The target was the archaeal sulfur reduction protein DsrE.

Target sequence: MFKEDLCLRKTLTIILYRGPYASQRVDVGLAIAEKALERGYGVNIFLYMDAVHAPKKGQMPRYFPNVGEKLRALAEKGARIRACSRCAAARGYVEEDAKDGVYPTSQYVDGVAIVNLRELGDWIKLSDKVIVI

Starting nanobody, numbered sequentially along the chain: QVQLVESGGGMVQPGGSLRLSCAASGFIFKVHAMSWVRRAPGKGPEWVSTITIGGSYKSYADSVKGRFTISRDNAKNTLYLQMNSLKPEDTALYYCAREDTRAPPKAFDHWGQGTQVTVSS

Predicted starting complex, target first:
């Protein structure tokens, strides 16, 4: 009934696979996401491998921009932020079985969900542009 | 099981107000953008309003701007629509709709049974 698209906007998927504070790759990816949102794009951010650490609560960087807070802010602006469940489970973030395709966690900032890697496949198929950083 | 249950509809006179609620269960509410969609008698569905996951960004159809306010309480898994200055053309069945996180914005994968709003003299 409501599946017909009421809003036709371009979408960008950004795949991040490096951890926060190990390089500037996460920072560049988040800057691209912010600009794309400002330009009216739909933005997806998929966190793979060590990037699943990026949305961890309680980050207190002294000499870096706070990556967790940046992700929370992007999610509030409408970015869809998802972390790979296999990668997150291996690193101790998965706390319960999935509920409607999402694995609950208390360890992430608001707005980030842990999901099956199948969701990345859907995003790649449905996005207008995909970049890997 | 995903459930969305709308309430708060009723009959009001033109110029009146109503507050709709949508109780969500069976999924993680706070990671989904949420919308109100309405269906007037004899008409197709009309998008009314959308709110982002944290509630900081809200958008409205032109026909309701300035009169309706969408909000959410993520701690209570509840979506709201405050409707003021109601007009006869606002008469409709109002649905709470969950955004499909795998699809473009405003594509919905679940909705409730709706709550009837009737505005007449």
């Amino acid at each position: 009934m409501f599946k017909e698209d009421l809003c036709l906007r371009k979408t960008l998927t950004i795949i991040l696979y490096r951890g926060p504070y190990a390089s500037q790759r996460v920072d560049v990816g988040l800057a691209i996401a912010e600009k794309a949102l400002e330009r009216g794009y739909g933005v997806n951010i998929f966190l793979y491998m060590d990037a699943v650490h990026a949305p961890k609560k309680g980050q207190m960087p002294r000499y870096f921009p706070n990556v967790g807070e940046k992700l929370r802010a992007l999610a509030e602006k409408g970015a869809r932020i998802r972390a790979c469940s296999r990668c997150a489970a291996a690193r101790g973030y998965v706390e319960e079985d999935a509920k409607d395709g999402v694995y609950p966690t208390s360890q992430y900032v608001d707005g980030v969900a842990i999901v099956n890697l199948r969701e990345l496949g859907d995003w790649i198929k449905l996005s207008d542009k995909v970049i890997v950083i | 099981q995903v459930q969305l249950v709308e309430s708060g509809g009723g009959m009001v006179q033109p110029g009146g107000s109503l507050r709709l609620s949508c109780a969500a269960s069976g999924f993680i509410f706070k990671v989904h953008a949420m919308s109100w969609v309405r269906r007037a008698p004899g008409k197709g569905p009309e998008w009314v309003s959308t709110i982002t996951i944290g509630g900081s960004y809200k958008s409205y159809a032109d026909s309701v701007k300035g009169r309706f306010t969408i909000s959410r309480d993520n701690a209570k898994n509840t979506l709201y629509l405050q409707m003021n200055s109601l007009k006869p053309e606002d008469t409709a069945l109002y649905y709470c709709a969950r955004e499909d996180t795998r699809a473009p914005p405003k594509a919905f994968d679940h909705w409730g049974q709706g709550t009837q709003v009737t505005v007449s003299s």

Every structure described here, and every gain or loss in binding, was computed rather than measured.

The first variant carried R98H in the binder's CDR3, and the predicted effect was negative. Histidine is shorter than arginine and usually uncharged. Neither this variant nor the starting design could be placed reliably on the target, so contacts offered no explanation.

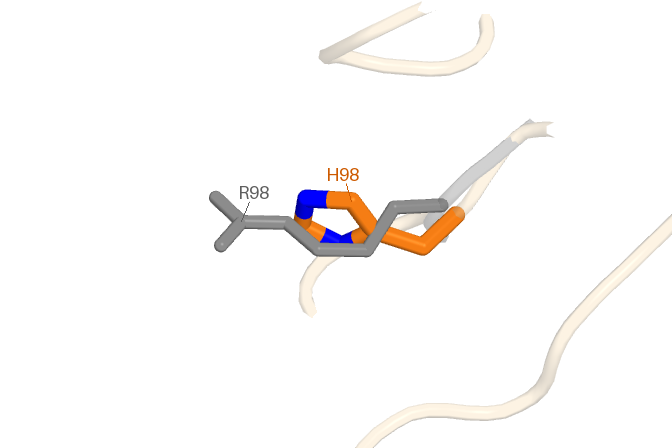
R98H, with the parent overlaid on the variant's pose, the old side chain gray and the new one orange; target residues, blue in the close-ups, are too distant to appear here. Dashes in these pictures mark polar contacts in a single prediction; some don't hold up in repeat predictions, and the text doesn't count them.

F108I, also in CDR3, reduced predicted binding relative to the starting design. A branched aliphatic side chain replaced an aromatic ring, but the binding mode remained uncertain and no particular contact could be blamed.

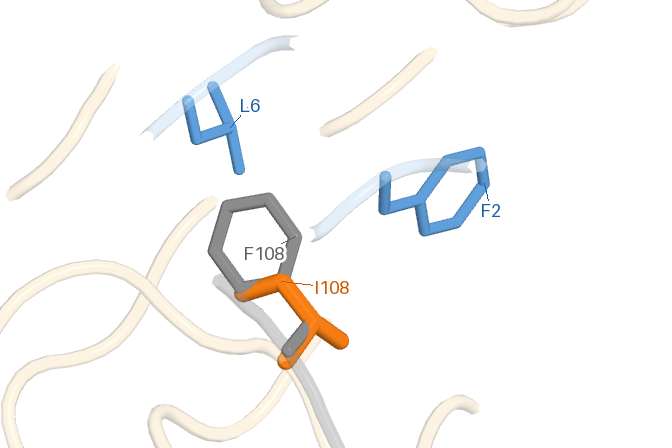
Binder mutation F108I, with target residues F2 and L6.

With Y57D in CDR2, the nanobody was predicted to bind more weakly. The mutation exchanged a broad aromatic surface for a small acid, again without a dependable model of the complex. The starting design remained the parent.

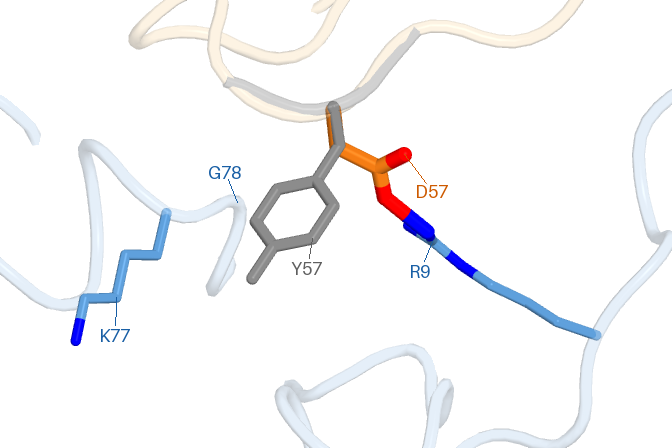
Y57D, with the parent overlaid on the variant's pose and target residues R9, K77 and G78 shown.

The CDR2 mutation I53V improved predicted binding. The nanobody now adopted a well-defined position, with V53 resting against A75 in a target helix. Valine keeps the branched, hydrophobic character of isoleucine with one carbon fewer, which may have let the loop settle closer to this surface. This variant became the parent.

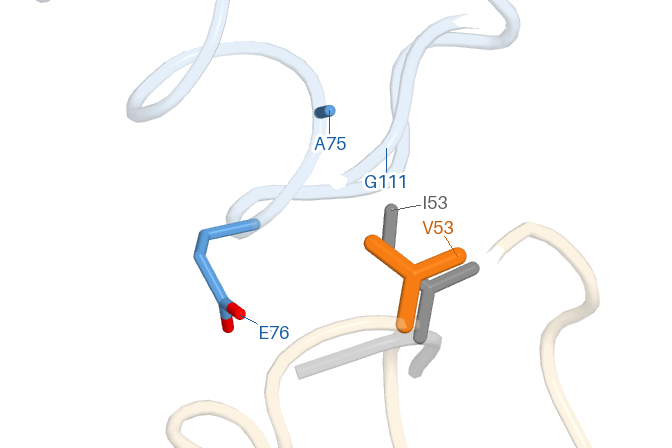
I53V, with target residues A75, E76 and G111.

At the same position, V53M had a strongly negative predicted effect. Whereas valine had packed against target A75, the methionine variant had no clear placement. Since both isoleucine and methionine fared worse than valine, the site probably has room for only a compact side chain.

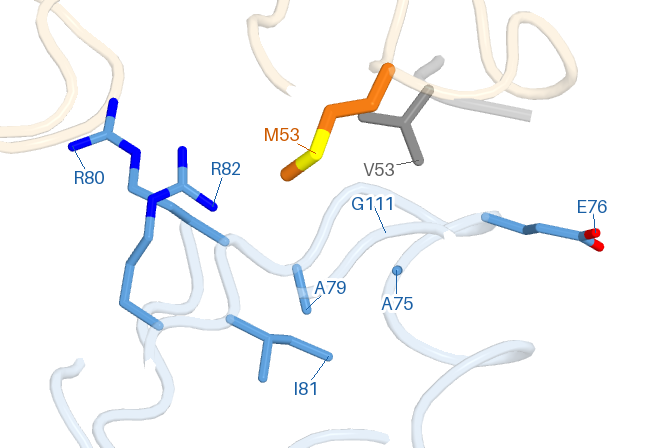
V53M, with nearby target residues including A75, E76, R82 and G111.

The I28K variant, altered in CDR1, was predicted to bind much more weakly. In the parent, I28 lay against the target's V102 and P104; with lysine, the complex was no longer well defined. A charged, flexible side chain was probably a poor substitute on this nonpolar patch.

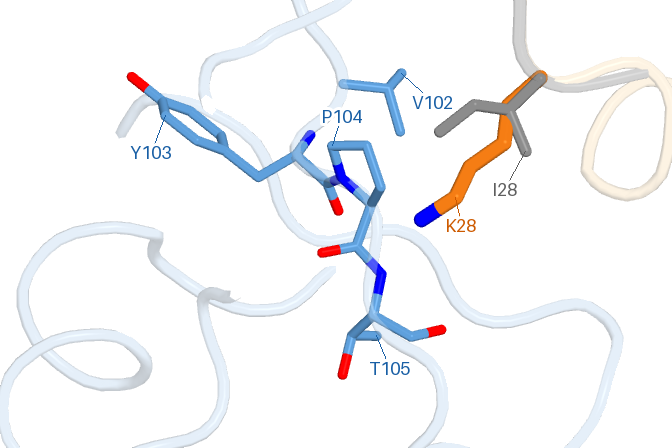
I28K overlaid on the parent's pose, with target residues V102, Y103, P104 and T105.

R98N in CDR3 greatly improved predicted binding. R98 had formed a salt bridge with target D100, whereas N98 made no persistent contact, and the nanobody shifted on the target. Binder E99 switched its salt bridge from target R80 to R82. Binder D100 gave up a backbone hydrogen bond to target R80 and formed a salt bridge with target R9. Binder T101 lost its backbone hydrogen bond to target W123, while binder R102 gained a backbone-to-backbone hydrogen bond with R9.

Losing a salt bridge can evidently pay off, perhaps by freeing the rest of the loop to find better partners. Histidine had not helped here, so the benefit may have depended on asparagine's smaller size or on V53 already being present. The new parent carried I53V and R98N.

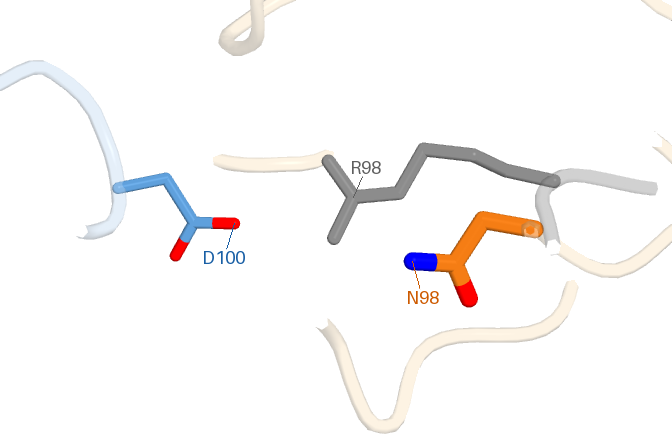
R98N, with target residue D100.

Predicted binding fell sharply with P105F, further along CDR3. The proline had nestled against target D122, W123 and L126, with a backbone hydrogen bond to target R80. The variant could not be positioned reliably. Phenylalanine is bulkier and lacks proline's backbone constraint, so it may have disturbed both the fit and the shape of the loop.

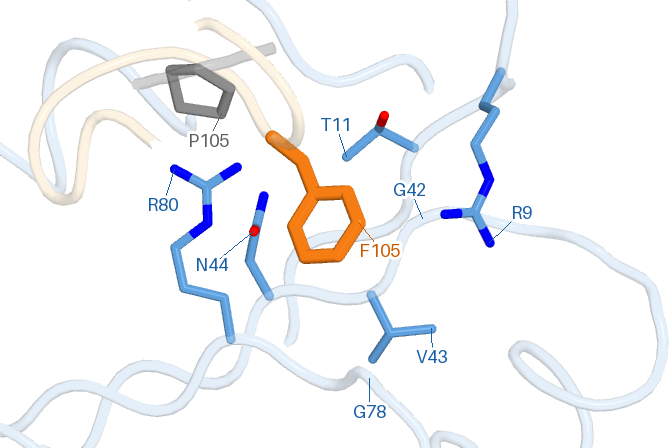
P105F overlaid on the parent's pose, with target residues including R9, T11, N44 and R80.

For T101N in CDR3, the predicted effect was strongly negative. T101 had only grazed target L6 and C7, yet the asparagine variant had no settled binding mode. Such light contacts did not explain the loss, although the branched threonine may have helped shape the loop.

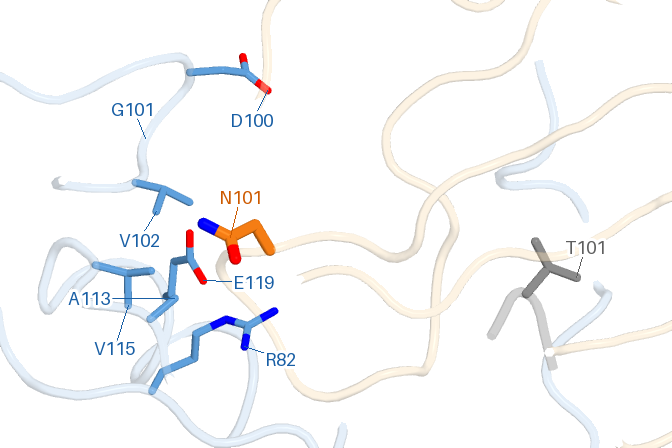
T101N overlaid on the parent's pose, with target residues including R82, D100, V102 and E119.

F108Y added a hydroxyl to the ring at binder position 108 and greatly reduced predicted binding. F108 had made only glancing contact with target D100, and with tyrosine the nanobody's placement became uncertain. One possibility is that the position could not accommodate a still larger side chain.

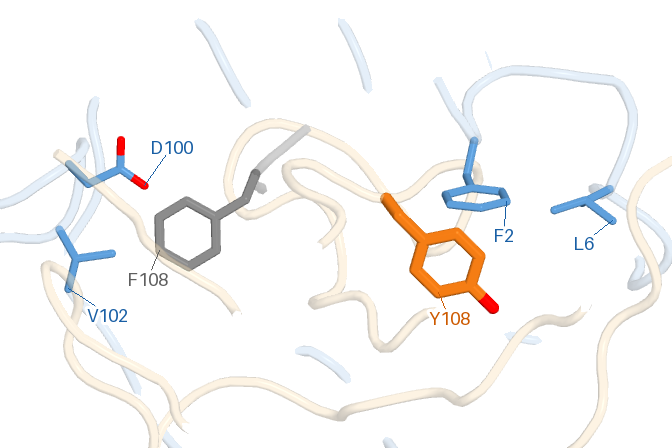
F108Y overlaid on the parent's pose, with target residues F2, L6, D100 and V102.

A variant with H32Q in CDR1 was predicted to bind far more weakly. H32 had merely brushed target R82 and V102, but glutamine left the complex poorly defined. The contacts gave little explanation; the histidine ring may have supported the binder's own loops.

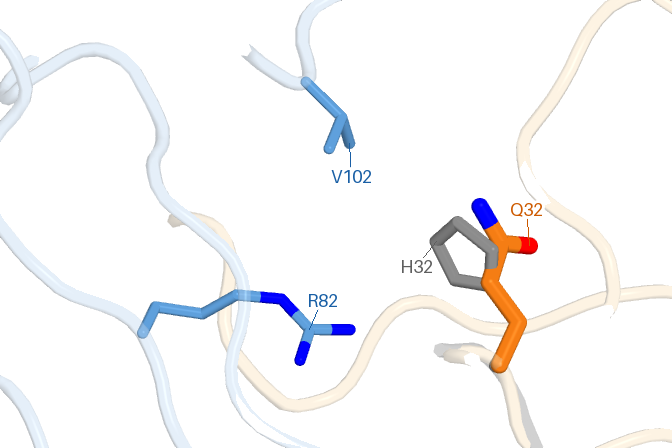
H32Q overlaid on the parent's pose, with target residues R82 and V102.

In CDR2, T52R had a large negative predicted effect. T52 had hydrogen-bonded to the backbone of target E76 and packed against E76 and G78, at the end of a helix. No reliable arrangement emerged with arginine, whose long side chain was probably ill suited to so close an approach.

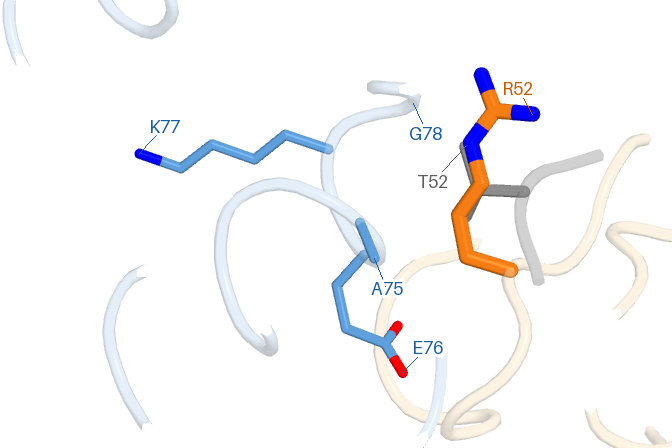
T52R, with target residues A75, E76, K77 and G78.

Predicted binding was also much reduced by A103Y in CDR3. The alanine had sat against target R9, the residue engaged by binder D100 and R102, and the tyrosine variant lacked a clear binding mode. A large ring may have crowded this part of the interface. The parent still carried only I53V and R98N.

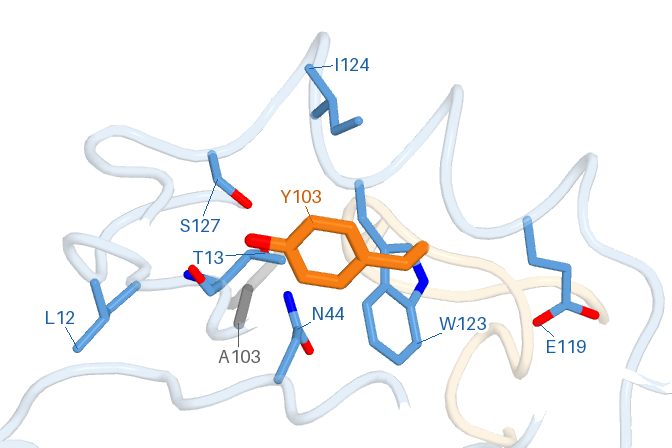
A103Y overlaid on the parent's pose, with target residues including L12, E119, W123 and I124.

With F108D in CDR3, the nanobody was predicted to bind much more tightly. In place of phenylalanine's marginal contact with target D100, the aspartate lay near target E119, another acid. Binder K106 likewise came close to a like charge, target R80. Binder E99 lost its salt bridge with target R82, and binder P105 lost its backbone hydrogen bond to target R80 and its packing against W123.

These changes would ordinarily look unfavorable and did not explain the gain. Given that isoleucine and tyrosine had both done worse than phenylalanine, a small polar residue may have suited the conformation at the base of CDR3. F108D was carried forward.

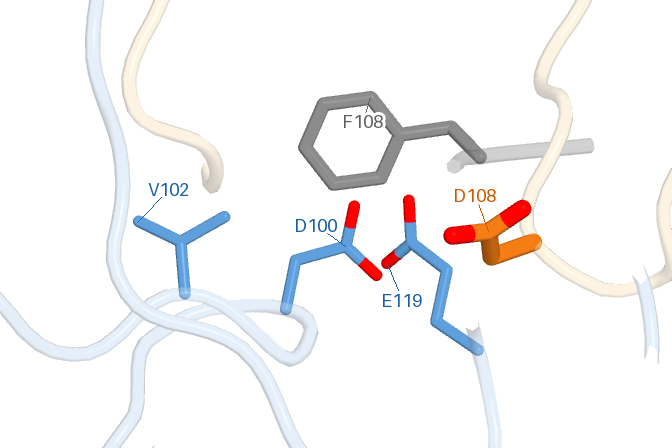
F108D, with target residues D100, V102 and E119.

T52N in CDR2 strongly reduced predicted binding relative to this parent. Asparagine kept the hydrogen bond to the target E76 backbone and still packed against that residue, but no longer against G78. Binder G54 and S56 lost their backbone hydrogen bonds to E76, and S56 also lost its packing there. A new contact between binder P104 and target T11 apparently did not compensate. Together with T52R, this suggested that threonine's compact shape lets the neighboring residues reach the target.

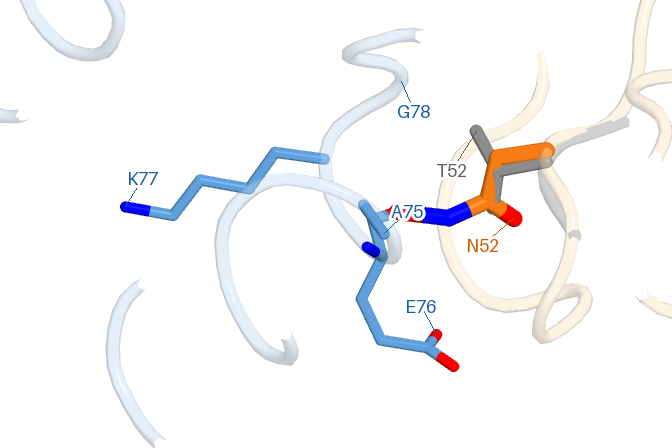
T52N, with target residues A75, E76, K77 and G78.

The highest-ranked variant combined I53V, R98N and F108D. It had a well-defined modelled interface and was predicted to bind far more tightly than the starting nanobody.

Final sequence: QVQLVESGGGMVQPGGSLRLSCAASGFIFKVHAMSWVRRAPGKGPEWVSTITVGGSYKSYADSVKGRFTISRDNAKNTLYLQMNSLKPEDTALYYCANEDTRAPPKADDHWGQGTQVTVSS

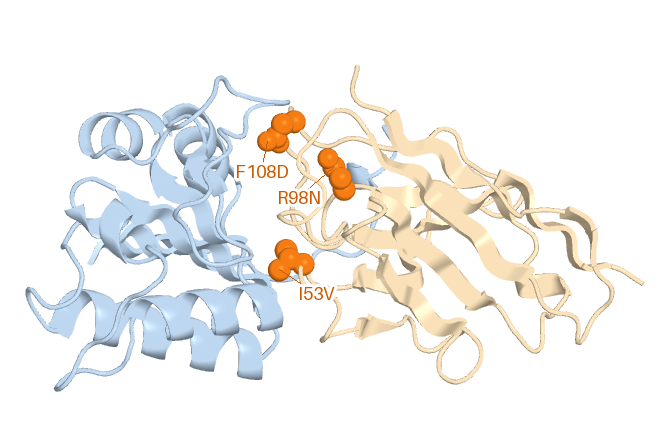
The final complex, with the target pale blue, the binder pale orange and the side chains that differ from the start as orange spheres.

Against DsrE, the predictions favored a CDR2 fitted closely to target residues A75 to G78. This called for threonine at binder position 52 and a compact hydrophobic valine at 53, with G54 and S56 hydrogen-bonding to target E76 and the aromatic Y57 lying against E76 and K77. In CDR1, they favored a hydrophobic I28 against target K99 and V102. Nonpolar framework residues V37, P45 and W111 added packing against the target's N-terminal segment.

In CDR3, the preferred arrangement held target R9 through an acid at binder position 100 and the backbone of R102, while binder P104 and K106 packed against the target helix bearing W123 and L126. Short polar side chains did best at 98 and 108, namely asparagine and aspartate, although neither made an obviously favorable contact. The predictions argued against larger side chains at binder positions 52, 53, 103 and 105, against lysine at 28 or aspartate at 57, and against treating H32 and T101 as expendable because their target contacts were slight.